The target is a polymerase nucleotidyl transferase domain-containing protein from an Actinomycetes bacterium, possibly a single domain of it.

Target sequence: MDAAIVVGLQKAKAAFPGADLIVFGSQARGSLRPGSDLDVCALFPTLTKDAFELAYDVSTEIHRHLDLALDVVVCDRQQFNARSQETWTLEYQIRAEGVIV

Starting nanobody, numbered sequentially like the target: QVQLQESGGGLVQPGGSLRLSCAASGSNFDIYAYGWYRQAPGKQRELVAAILSERGRVYADSVKGRFTISRDNAKNTVYLQMNSLKPEDTAVYYCTALHKYTREYYWGQGTQVTVSS

The two are predicted to dock like this:
């Protein structure tokens, strides 16, 4: 994964105590092409706001540091842990291939 | 404040596609982020997708890869393209706007989507 992307995501993560940002999809597999969206899971210990508002906050903060198209998924840790046990879920894919920033 | 009018709901077979539209009026289109929620009978309303900016989107885990949200700034309209529909997608779909600064939510009246054989 590009070092500038890692650094930018680390800076954005600092605004969200206790959260992880997990890169998945093509960038996690090293196959990101120009113009592709960066896929990021924002994983919170618990959701303190509605998911829409949290996604807006996360996207805004990432865009302070990176000029890339983003697709965001927002999860709490309990839901992520439960759903990632099932092979057909997106959370299973994120656990298997994701890069924790 | 902003007024939201949904259209495009209906009955479709599993595997089919629908496109929902949400026309926004009565306020500056650009001071809101727009999204879609859905509520099935007996379930809590859940976020489906939102367009956060020109370059940022969020999707529920259950719809990522199947649904695409987009916006047309010239028409003040937000779209939800729903492909590979499943019976579990059956719900009333609500267009919603999140005011970027006050964080108040605004809601349309909803449009029914039914996925059944």
């Amino acid at each position: 994964m590009d070092a500038a992307i890692v650094v930018g995501l680390q800076k954005a993560k600092a605004a969200f105590p206790g959260a992880d940002l997990i890169v998945f999809g093509s960038q996690a597999r090293g196959s990101l092409r120009p113009g592709s969206d960066l896929d990021v899971c924002a994983l919170f210990p618990t959701l303190t706001k509605d998911a829409f508002e949290l996604a807006y906050d996360v996207s805004t903060e990432i865009h302070r540091h990176l000029d890339l198209a983003l697709d965001v998924v927002v999860c709490d840790r309990q839901q992520f842990n439960a759903r990632s046990q099932e092979t057909w879920t997106l959370e299973y894919q994120i656990r298997a291939e994701g890069v924790i920033v | 404040q902003v007024q939201l009018q949904e259209s495009g709901g209906g009955l479709v077979q599993p595997g089919g596609s629908l496109r929902l539209s949400c026309a926004a009026s009565g306020s500056n289109f650009d001071i809101y982020a727009y999204g879609w929620y859905r509520q099935a009978p007996g379930k809590q309303r859940e976020l489906v997708a939102a367009i956060l900016s020109e370059r940022g989107r969020v999707y529920a885990d259950s719809v990522k890869g199947r649904f695409t949200i987009s916006r047309d700034n010239a028409k003040n309209t937000v779209y939800l393209q729903m492909n590979s529909l499943k019976p579990e997608d059956t719900a009333v779909y609500y267009c919603t706007a999140l005011h970027k600064y006050t964080r108040e939510y605004y809601w349309g009246q909803g449009t029914q989507v039914t996925v059944s054989s």

All structures and binding outcomes here are computed predictions, not laboratory measurements.

## Trial 1: L52F and S53V

In CDR2, binder Leu52 rests against target Phe52, Ala55, Tyr56 and Ser59, while binder Ser53 grazes target His63. What do L52F and S53V do to the starting design, our first template?

Result: Predicted binding is weaker. The new ring keeps leucine's partners, valine makes no lasting contact, and binder Arg55 gains contacts along target Asp67 to Ala69. These contacts do not explain the decline.

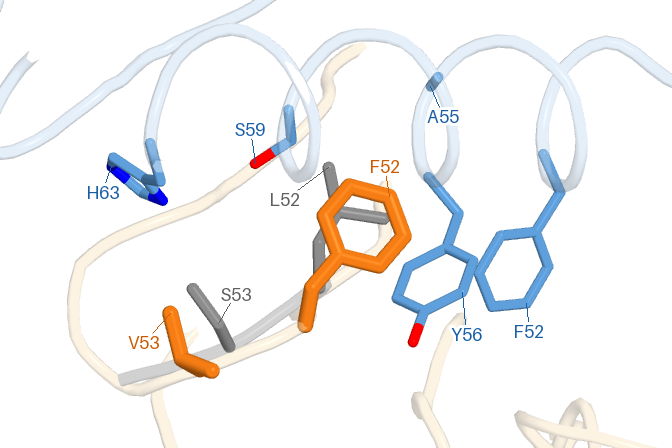
L52F and S53V near target Phe52, Tyr56 and His63, with old side chains gray, new ones orange and target residues blue. In every panel, a dashed line is a polar contact in that particular model; the text follows the consensus of the predictions, so the two can differ.

## Trial 2: G56D

Binder Gly56 in CDR2 lightly touches target Ser59, His63 and Leu70. Is there room for G56D?

Result: Predicted affinity falls sharply, and no reliable pose emerges. Aspartate may crowd this spot, or the loop may need glycine's flexibility.

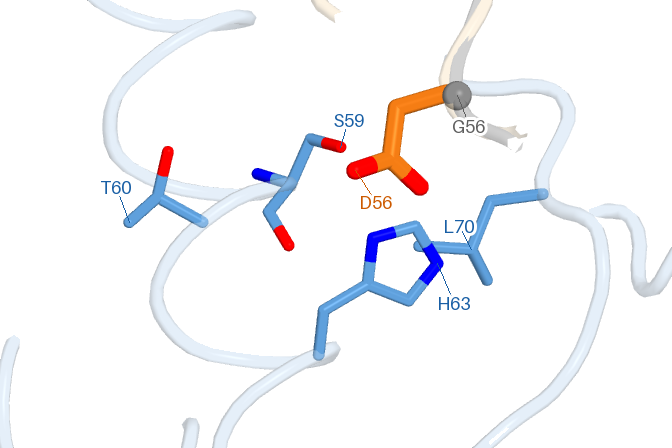
G56D laid onto the template's pose, near target Ser59, His63 and Leu70.

## Trial 3: S53K

Binder Ser53 only brushes target His63. What does the longer, charged side chain of S53K bring?

Result: The change is predicted to impair binding. Lysine merely skims target Thr60 and His63, so it probably gains little to offset confining a flexible side chain.

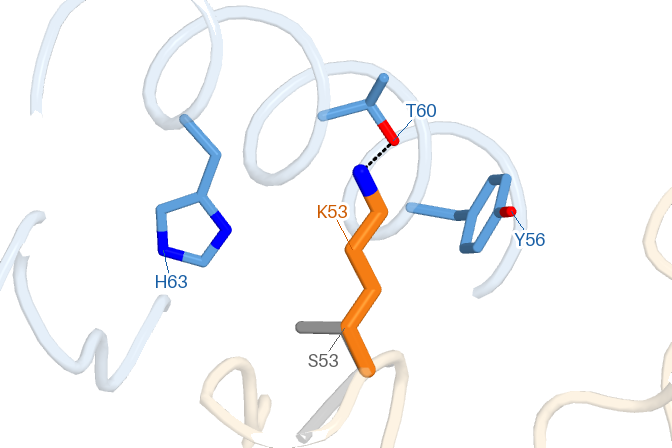
S53K beside target Tyr56, Thr60 and His63.

## Trial 4: L52R

Binder Leu52 lies on the target helix bearing Phe52, Ala55 and Tyr56. How does L52R fare there?

Result: Predicted binding is much weaker, with no dependable pose. A charge is probably costly to bury on this largely nonpolar patch.

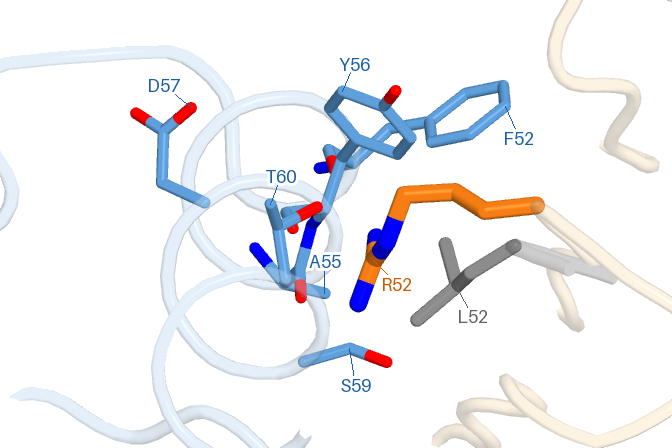
L52R overlaid on the template's pose, with target Phe52, Ala55, Tyr56 and Asp57.

## Trial 5: L98I and Y105N

In CDR3, binder Leu98 contacts target Phe52 and Glu53. Binder Tyr105 touches target Phe52 and hydrogen-bonds to target Asp50. What follows from L98I with Y105N?

Result: The pair is predicted to be strongly deleterious, and the binder cannot be placed with confidence. Altered branching and a shorter side chain may loosen the fit around target Phe52, though either change could be responsible.

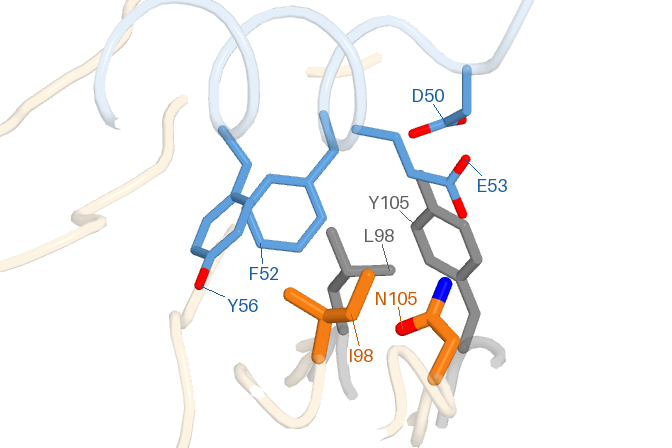
L98I and Y105N with target Asp50, Phe52 and Glu53.

## Trial 6: G35W

Binder Gly35 in CDR1 makes faint contact with target Phe52. Can G35W add packing?

Result: The variant is predicted to bind far worse and has no trustworthy pose. Tryptophan probably fills space that the target's ring needs.

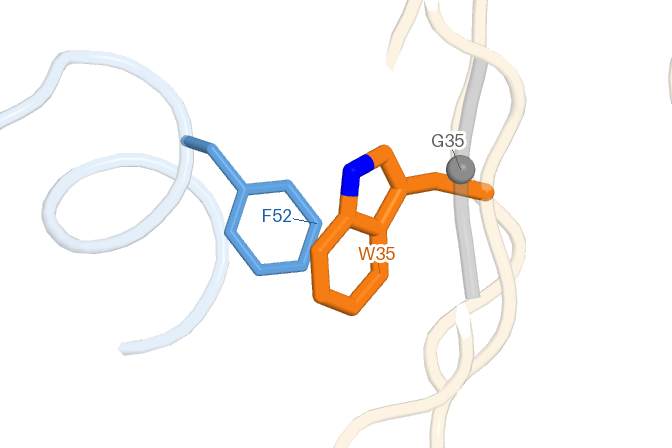
G35W next to target Phe52.

## Trial 7: Y59N

Binder Tyr59 in CDR2 leans on target Asp71 and shares a backbone hydrogen bond with target Val72, both on a strand. What happens with Y59N?

Result: Predicted affinity rises, and this variant becomes the template. Asn59 hydrogen-bonds to target Asp71 through both side chain and backbone, although the Val72 bond and some packing by binder Leu47 and Val58 disappear. A small amide likely suits the carboxylate better than an aromatic ring does.

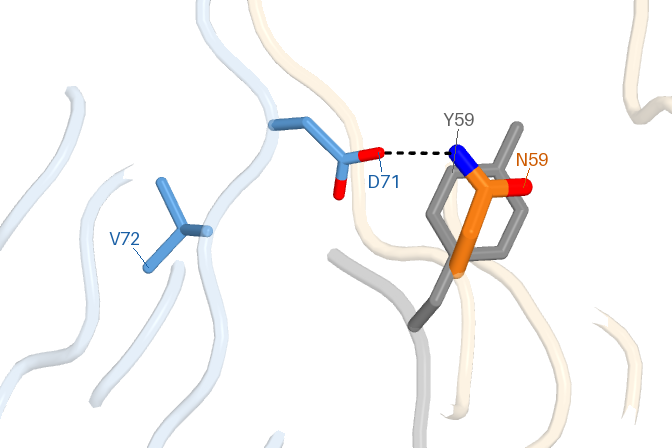
Y59N beside target Asp71 and Val72.

## Trial 8: L52F and G56P

Binder Leu52 now contacts target Phe52, Ala55 and Tyr56, and binder Gly56 skims target His63 and Leu70. How does L52F combine with G56P?

Result: Predicted binding is far weaker, without a credible pose. Proline restricts the backbone, which fits a need for glycine here, but the phenylalanine may also contribute.

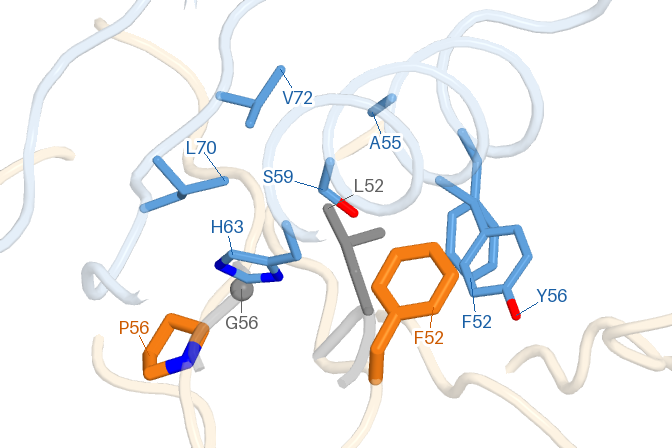
L52F and G56P laid onto the template's pose, near target Phe52, Tyr56, His63 and Leu70.

## Trial 9: L98F and K100T

In CDR3, binder Leu98 touches target Phe52, Glu53 and Tyr56, and binder Lys100 lies against that same tyrosine. What is the effect of L98F with K100T?

Result: The pair is predicted to be neutral, so the template stays. Both new residues keep their predecessors' partners, while binder Arg103 loses touch with target Tyr56. The charge at binder position 100 seems dispensable.

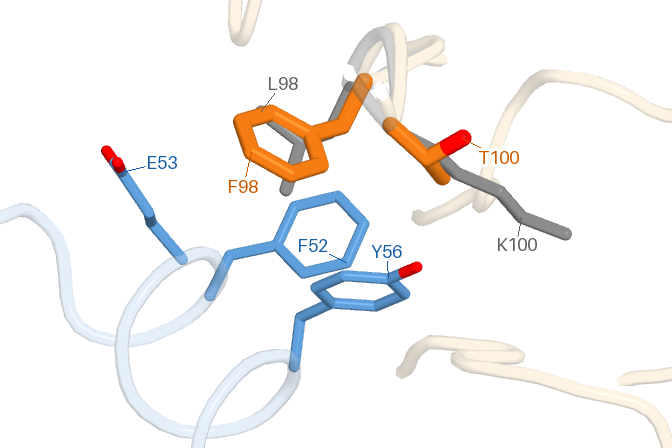
L98F and K100T with target Phe52, Glu53 and Tyr56.

## Trial 10: R57Y and K100I

Binder Arg57 in CDR2 pairs its backbone with target Leu70 and Val72, while binder Lys100 rests on target Tyr56. What do R57Y and K100I do?

Result: Predicted affinity falls. Tyrosine keeps the backbone pairing, touches target Asp71 and hydrogen-bonds to target Asp37, and isoleucine still meets Tyr56. The contacts offer no explanation, though removing positive charges near an acidic surface may matter.

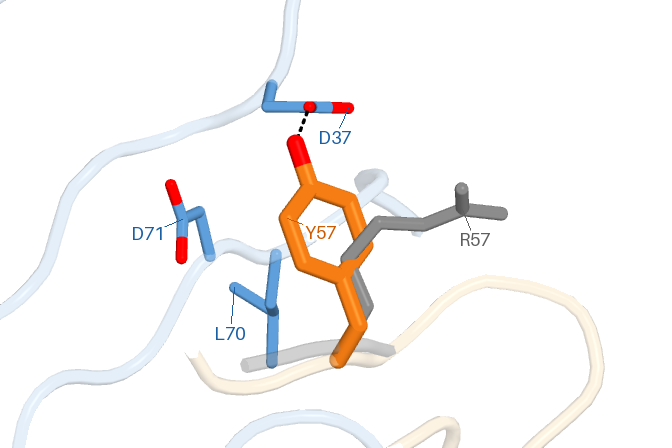
R57Y near target Asp37, Leu70 and Asp71.

## Trial 11: L98N and Y105F

Binder Leu98 contacts target Phe52, Glu53 and Tyr56. Binder Tyr105 touches target Phe52 and hydrogen-bonds to Asp50 and the Glu53 backbone. How do L98N and Y105F fare?

Result: Together they are predicted to impair binding severely, leaving the pose uncertain. Asparagine puts a polar group against aromatic rings, and phenylalanine lacks tyrosine's hydrogen-bonding hydroxyl. Either could account for the drop.

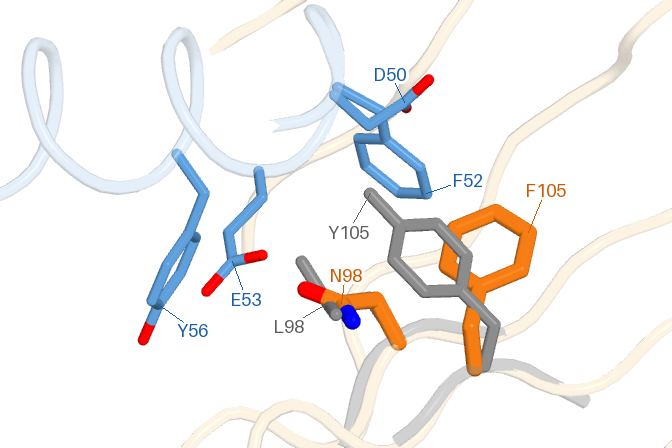
L98N and Y105F overlaid on the template's pose, with target Asp50, Phe52, Glu53 and Tyr56.

## Trial 12: L98F

Binder Leu98 sits against target Phe52, Glu53 and Tyr56. What does L98F do alone?

Result: Predicted binding is essentially unchanged, and the template keeps leucine. The ring reaches the same partners, while binder Arg103 again leaves target Tyr56. Extra bulk appears tolerated, and comparison with trial 9 suggests that K100T matters little alongside it.

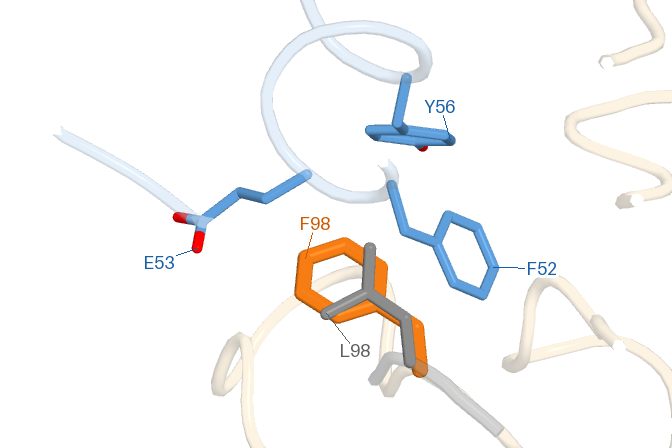
L98F against target Phe52, Glu53 and Tyr56.

## Trial 13: Y34Q and T96N

Binder Tyr34 in CDR1 grazes target Phe52, and binder Thr96 in CDR3 packs against it. What comes of Y34Q with T96N?

Result: The design is predicted to bind much worse. Both new residues retain those contacts, but binder Ala33 and Leu98 lose target Tyr56, while binder Leu47 and Val58 regain packing. The binder may sit differently, though neither change can be singled out.

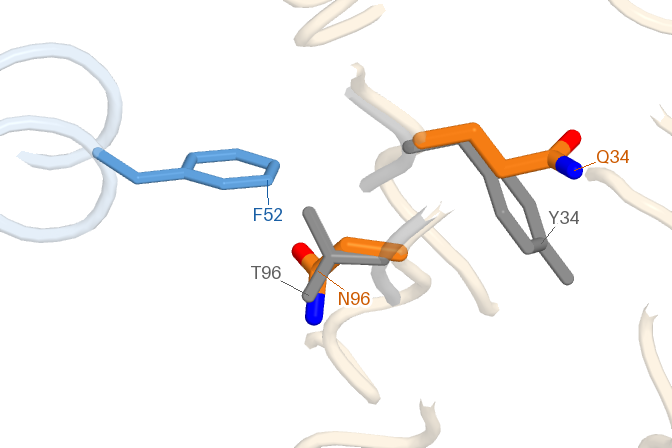
Y34Q and T96N around target Phe52.

## Trial 14: R57T and Y105K

Binder Arg57 holds target Leu70 and Val72 through its backbone, and binder Tyr105 contacts target Asp50, Phe52 and Glu53. What happens with R57T and Y105K?

Result: Predicted affinity holds about level, and neither change is kept. Threonine preserves the backbone pairing and adds a hydrogen bond to target Leu70. Lysine forms a salt bridge with target Asp50, perhaps compensating for the lost ring.

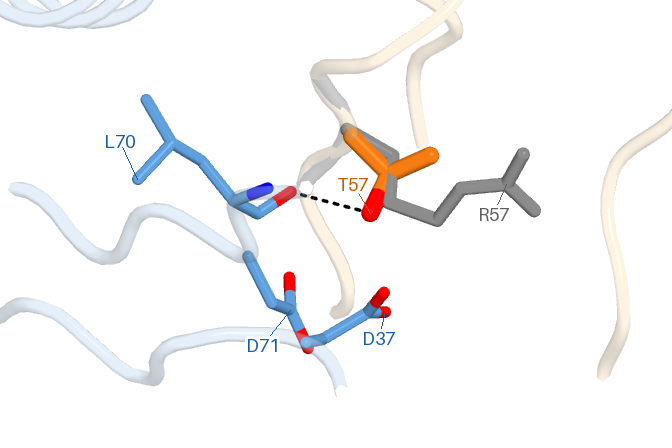
R57T near target Asp37, Leu70 and Asp71.

## Trial 15: L52F and Y105W

Binder Leu52 and Tyr105 both touch target Phe52, and the tyrosine hydrogen-bonds to target Asp50 and Glu53. How do the larger side chains of L52F and Y105W fit?

Result: Predicted binding weakens greatly. Both rings reach target Phe52, but position 105 loses its hydrogen bonds, and binder Ala33 and Leu98 lose target Tyr56. Bulk may shift the binder. Every variant containing L52F has fared worse, though it has never been tested alone.

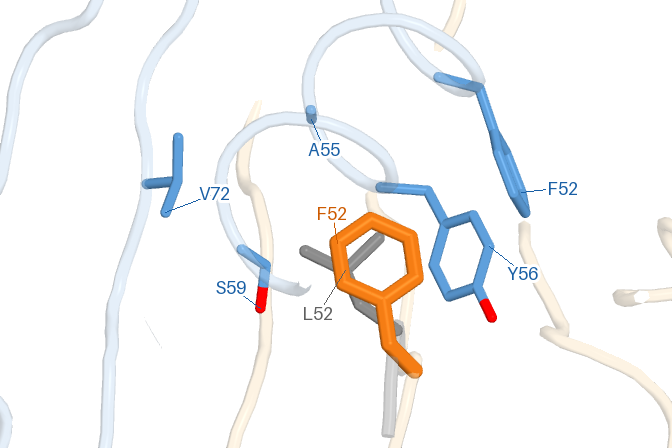
L52F with target Phe52, Ala55, Tyr56 and Ser59.

## Trial 16: R57T and Y105A

Binder Arg57 pairs with the target backbone at Leu70 and Val72, while binder Tyr105 engages target Asp50, Phe52 and Glu53. What does R57T do alongside Y105A?

Result: Predicted affinity falls steeply. The backbone pairing survives, but alanine makes no stable contact and binder Thr96 loses target Phe52. Only position 105 differs from trial 14, so lysine clearly outperforms alanine in this model, probably by reaching target Asp50.

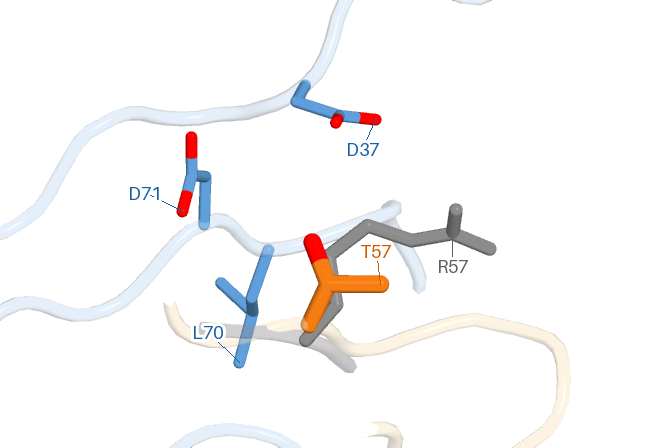
R57T beside target Asp37, Leu70 and Asp71.

## Trial 17: G35R

Binder Gly35 just brushes target Phe52, which lies between acidic Asp50 and Glu53. How does G35R fare?

Result: The change is predicted to be highly deleterious, and no convincing pose is found. Arginine and tryptophan differ chemically but are both large, suggesting that this position lacks room.

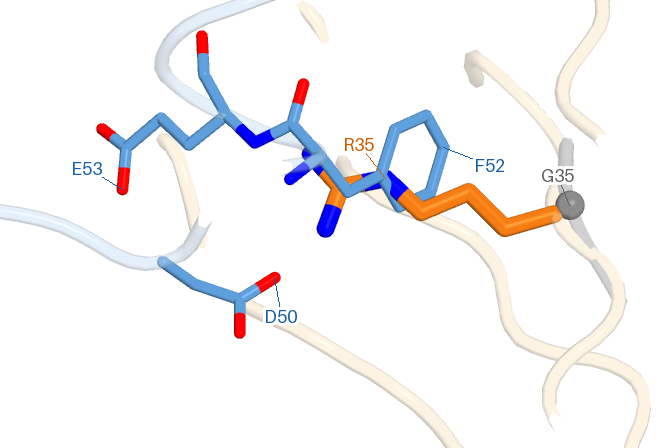
G35R laid onto the template's pose, near target Asp50, Phe52 and Glu53.

## Trial 18: T96S and Y105K

Binder Thr96 rests on target Phe52, and binder Tyr105 contacts target Asp50, Phe52 and Glu53. What do T96S and Y105K do together?

Result: Predicted binding is stronger, and both changes enter the template. Lysine forms a salt bridge with target Asp50, serine only grazes target Phe52, and binder Arg103 loses its salt bridge to target Glu53. Charge pairing and extra room for the target's ring may both help, but neither change was tested alone.

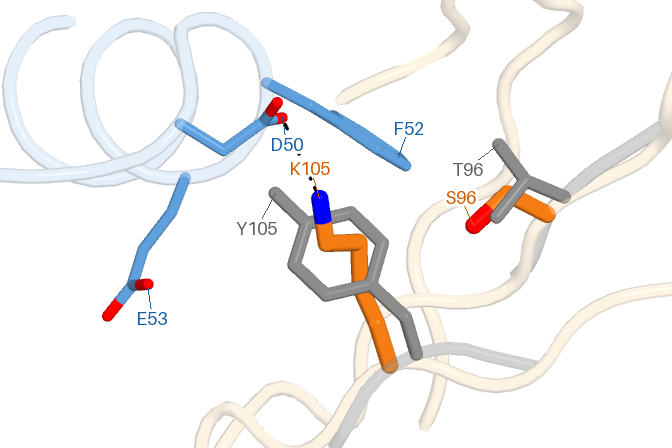
T96S and Y105K with target Asp50, Phe52 and Glu53.

## What the predictions favor

The best design overall carries Y59N, T96S and Y105K. It has a confidently modelled interface and is predicted to bind better than the starting nanobody.

Final sequence: QVQLQESGGGLVQPGGSLRLSCAASGSNFDIYAYGWYRQAPGKQRELVAAILSERGRVNADSVKGRFTISRDNAKNTVYLQMNSLKPEDTAVYYCSALHKYTREKYWGQGTQVTVSS

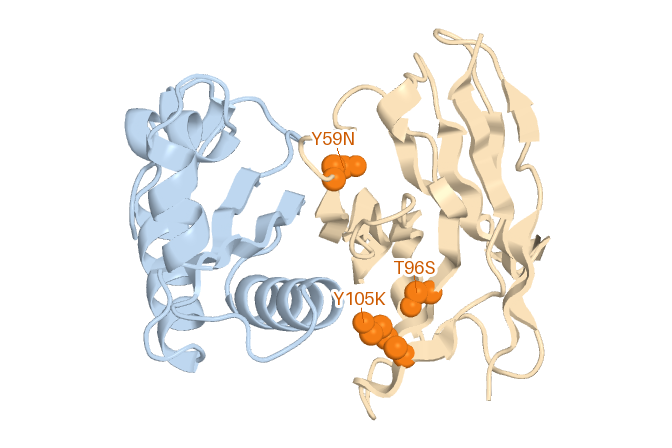
The final complex, with the target pale blue, the binder pale orange and side chains that differ from the start as orange spheres.

The predictions favor a snug, largely nonpolar cradle for target Phe52, formed by binder Ala33, Tyr37, Leu47, Ala50, Leu52 and Leu98, with several of these also covering target Tyr56. Leucine is preferred at binder position 52, while position 98 accepts leucine or phenylalanine. Small serine suits position 96, at least alongside Lys105.

Along the target's strand, the modelled interface uses backbone hydrogen bonds from binder Arg55 and Arg57 to target Leu70 and Val72, with a small amide at binder position 59 meeting target Asp71. Acidic target residues around the edge pair with positive binder side chains: Asp50 with Lys105, Asp57 with Arg103, Asp67 with Arg55, and Asp39 and Asp71 with Lys64. Binder position 105 appears to need a side chain that bonds to Asp50, as tyrosine and lysine do.

On the binder, the predictions argue against bulk at Gly35, replacing Gly56, arginine and probably phenylalanine at position 52, lysine at position 53, and leaving position 105 unable to bond with the target.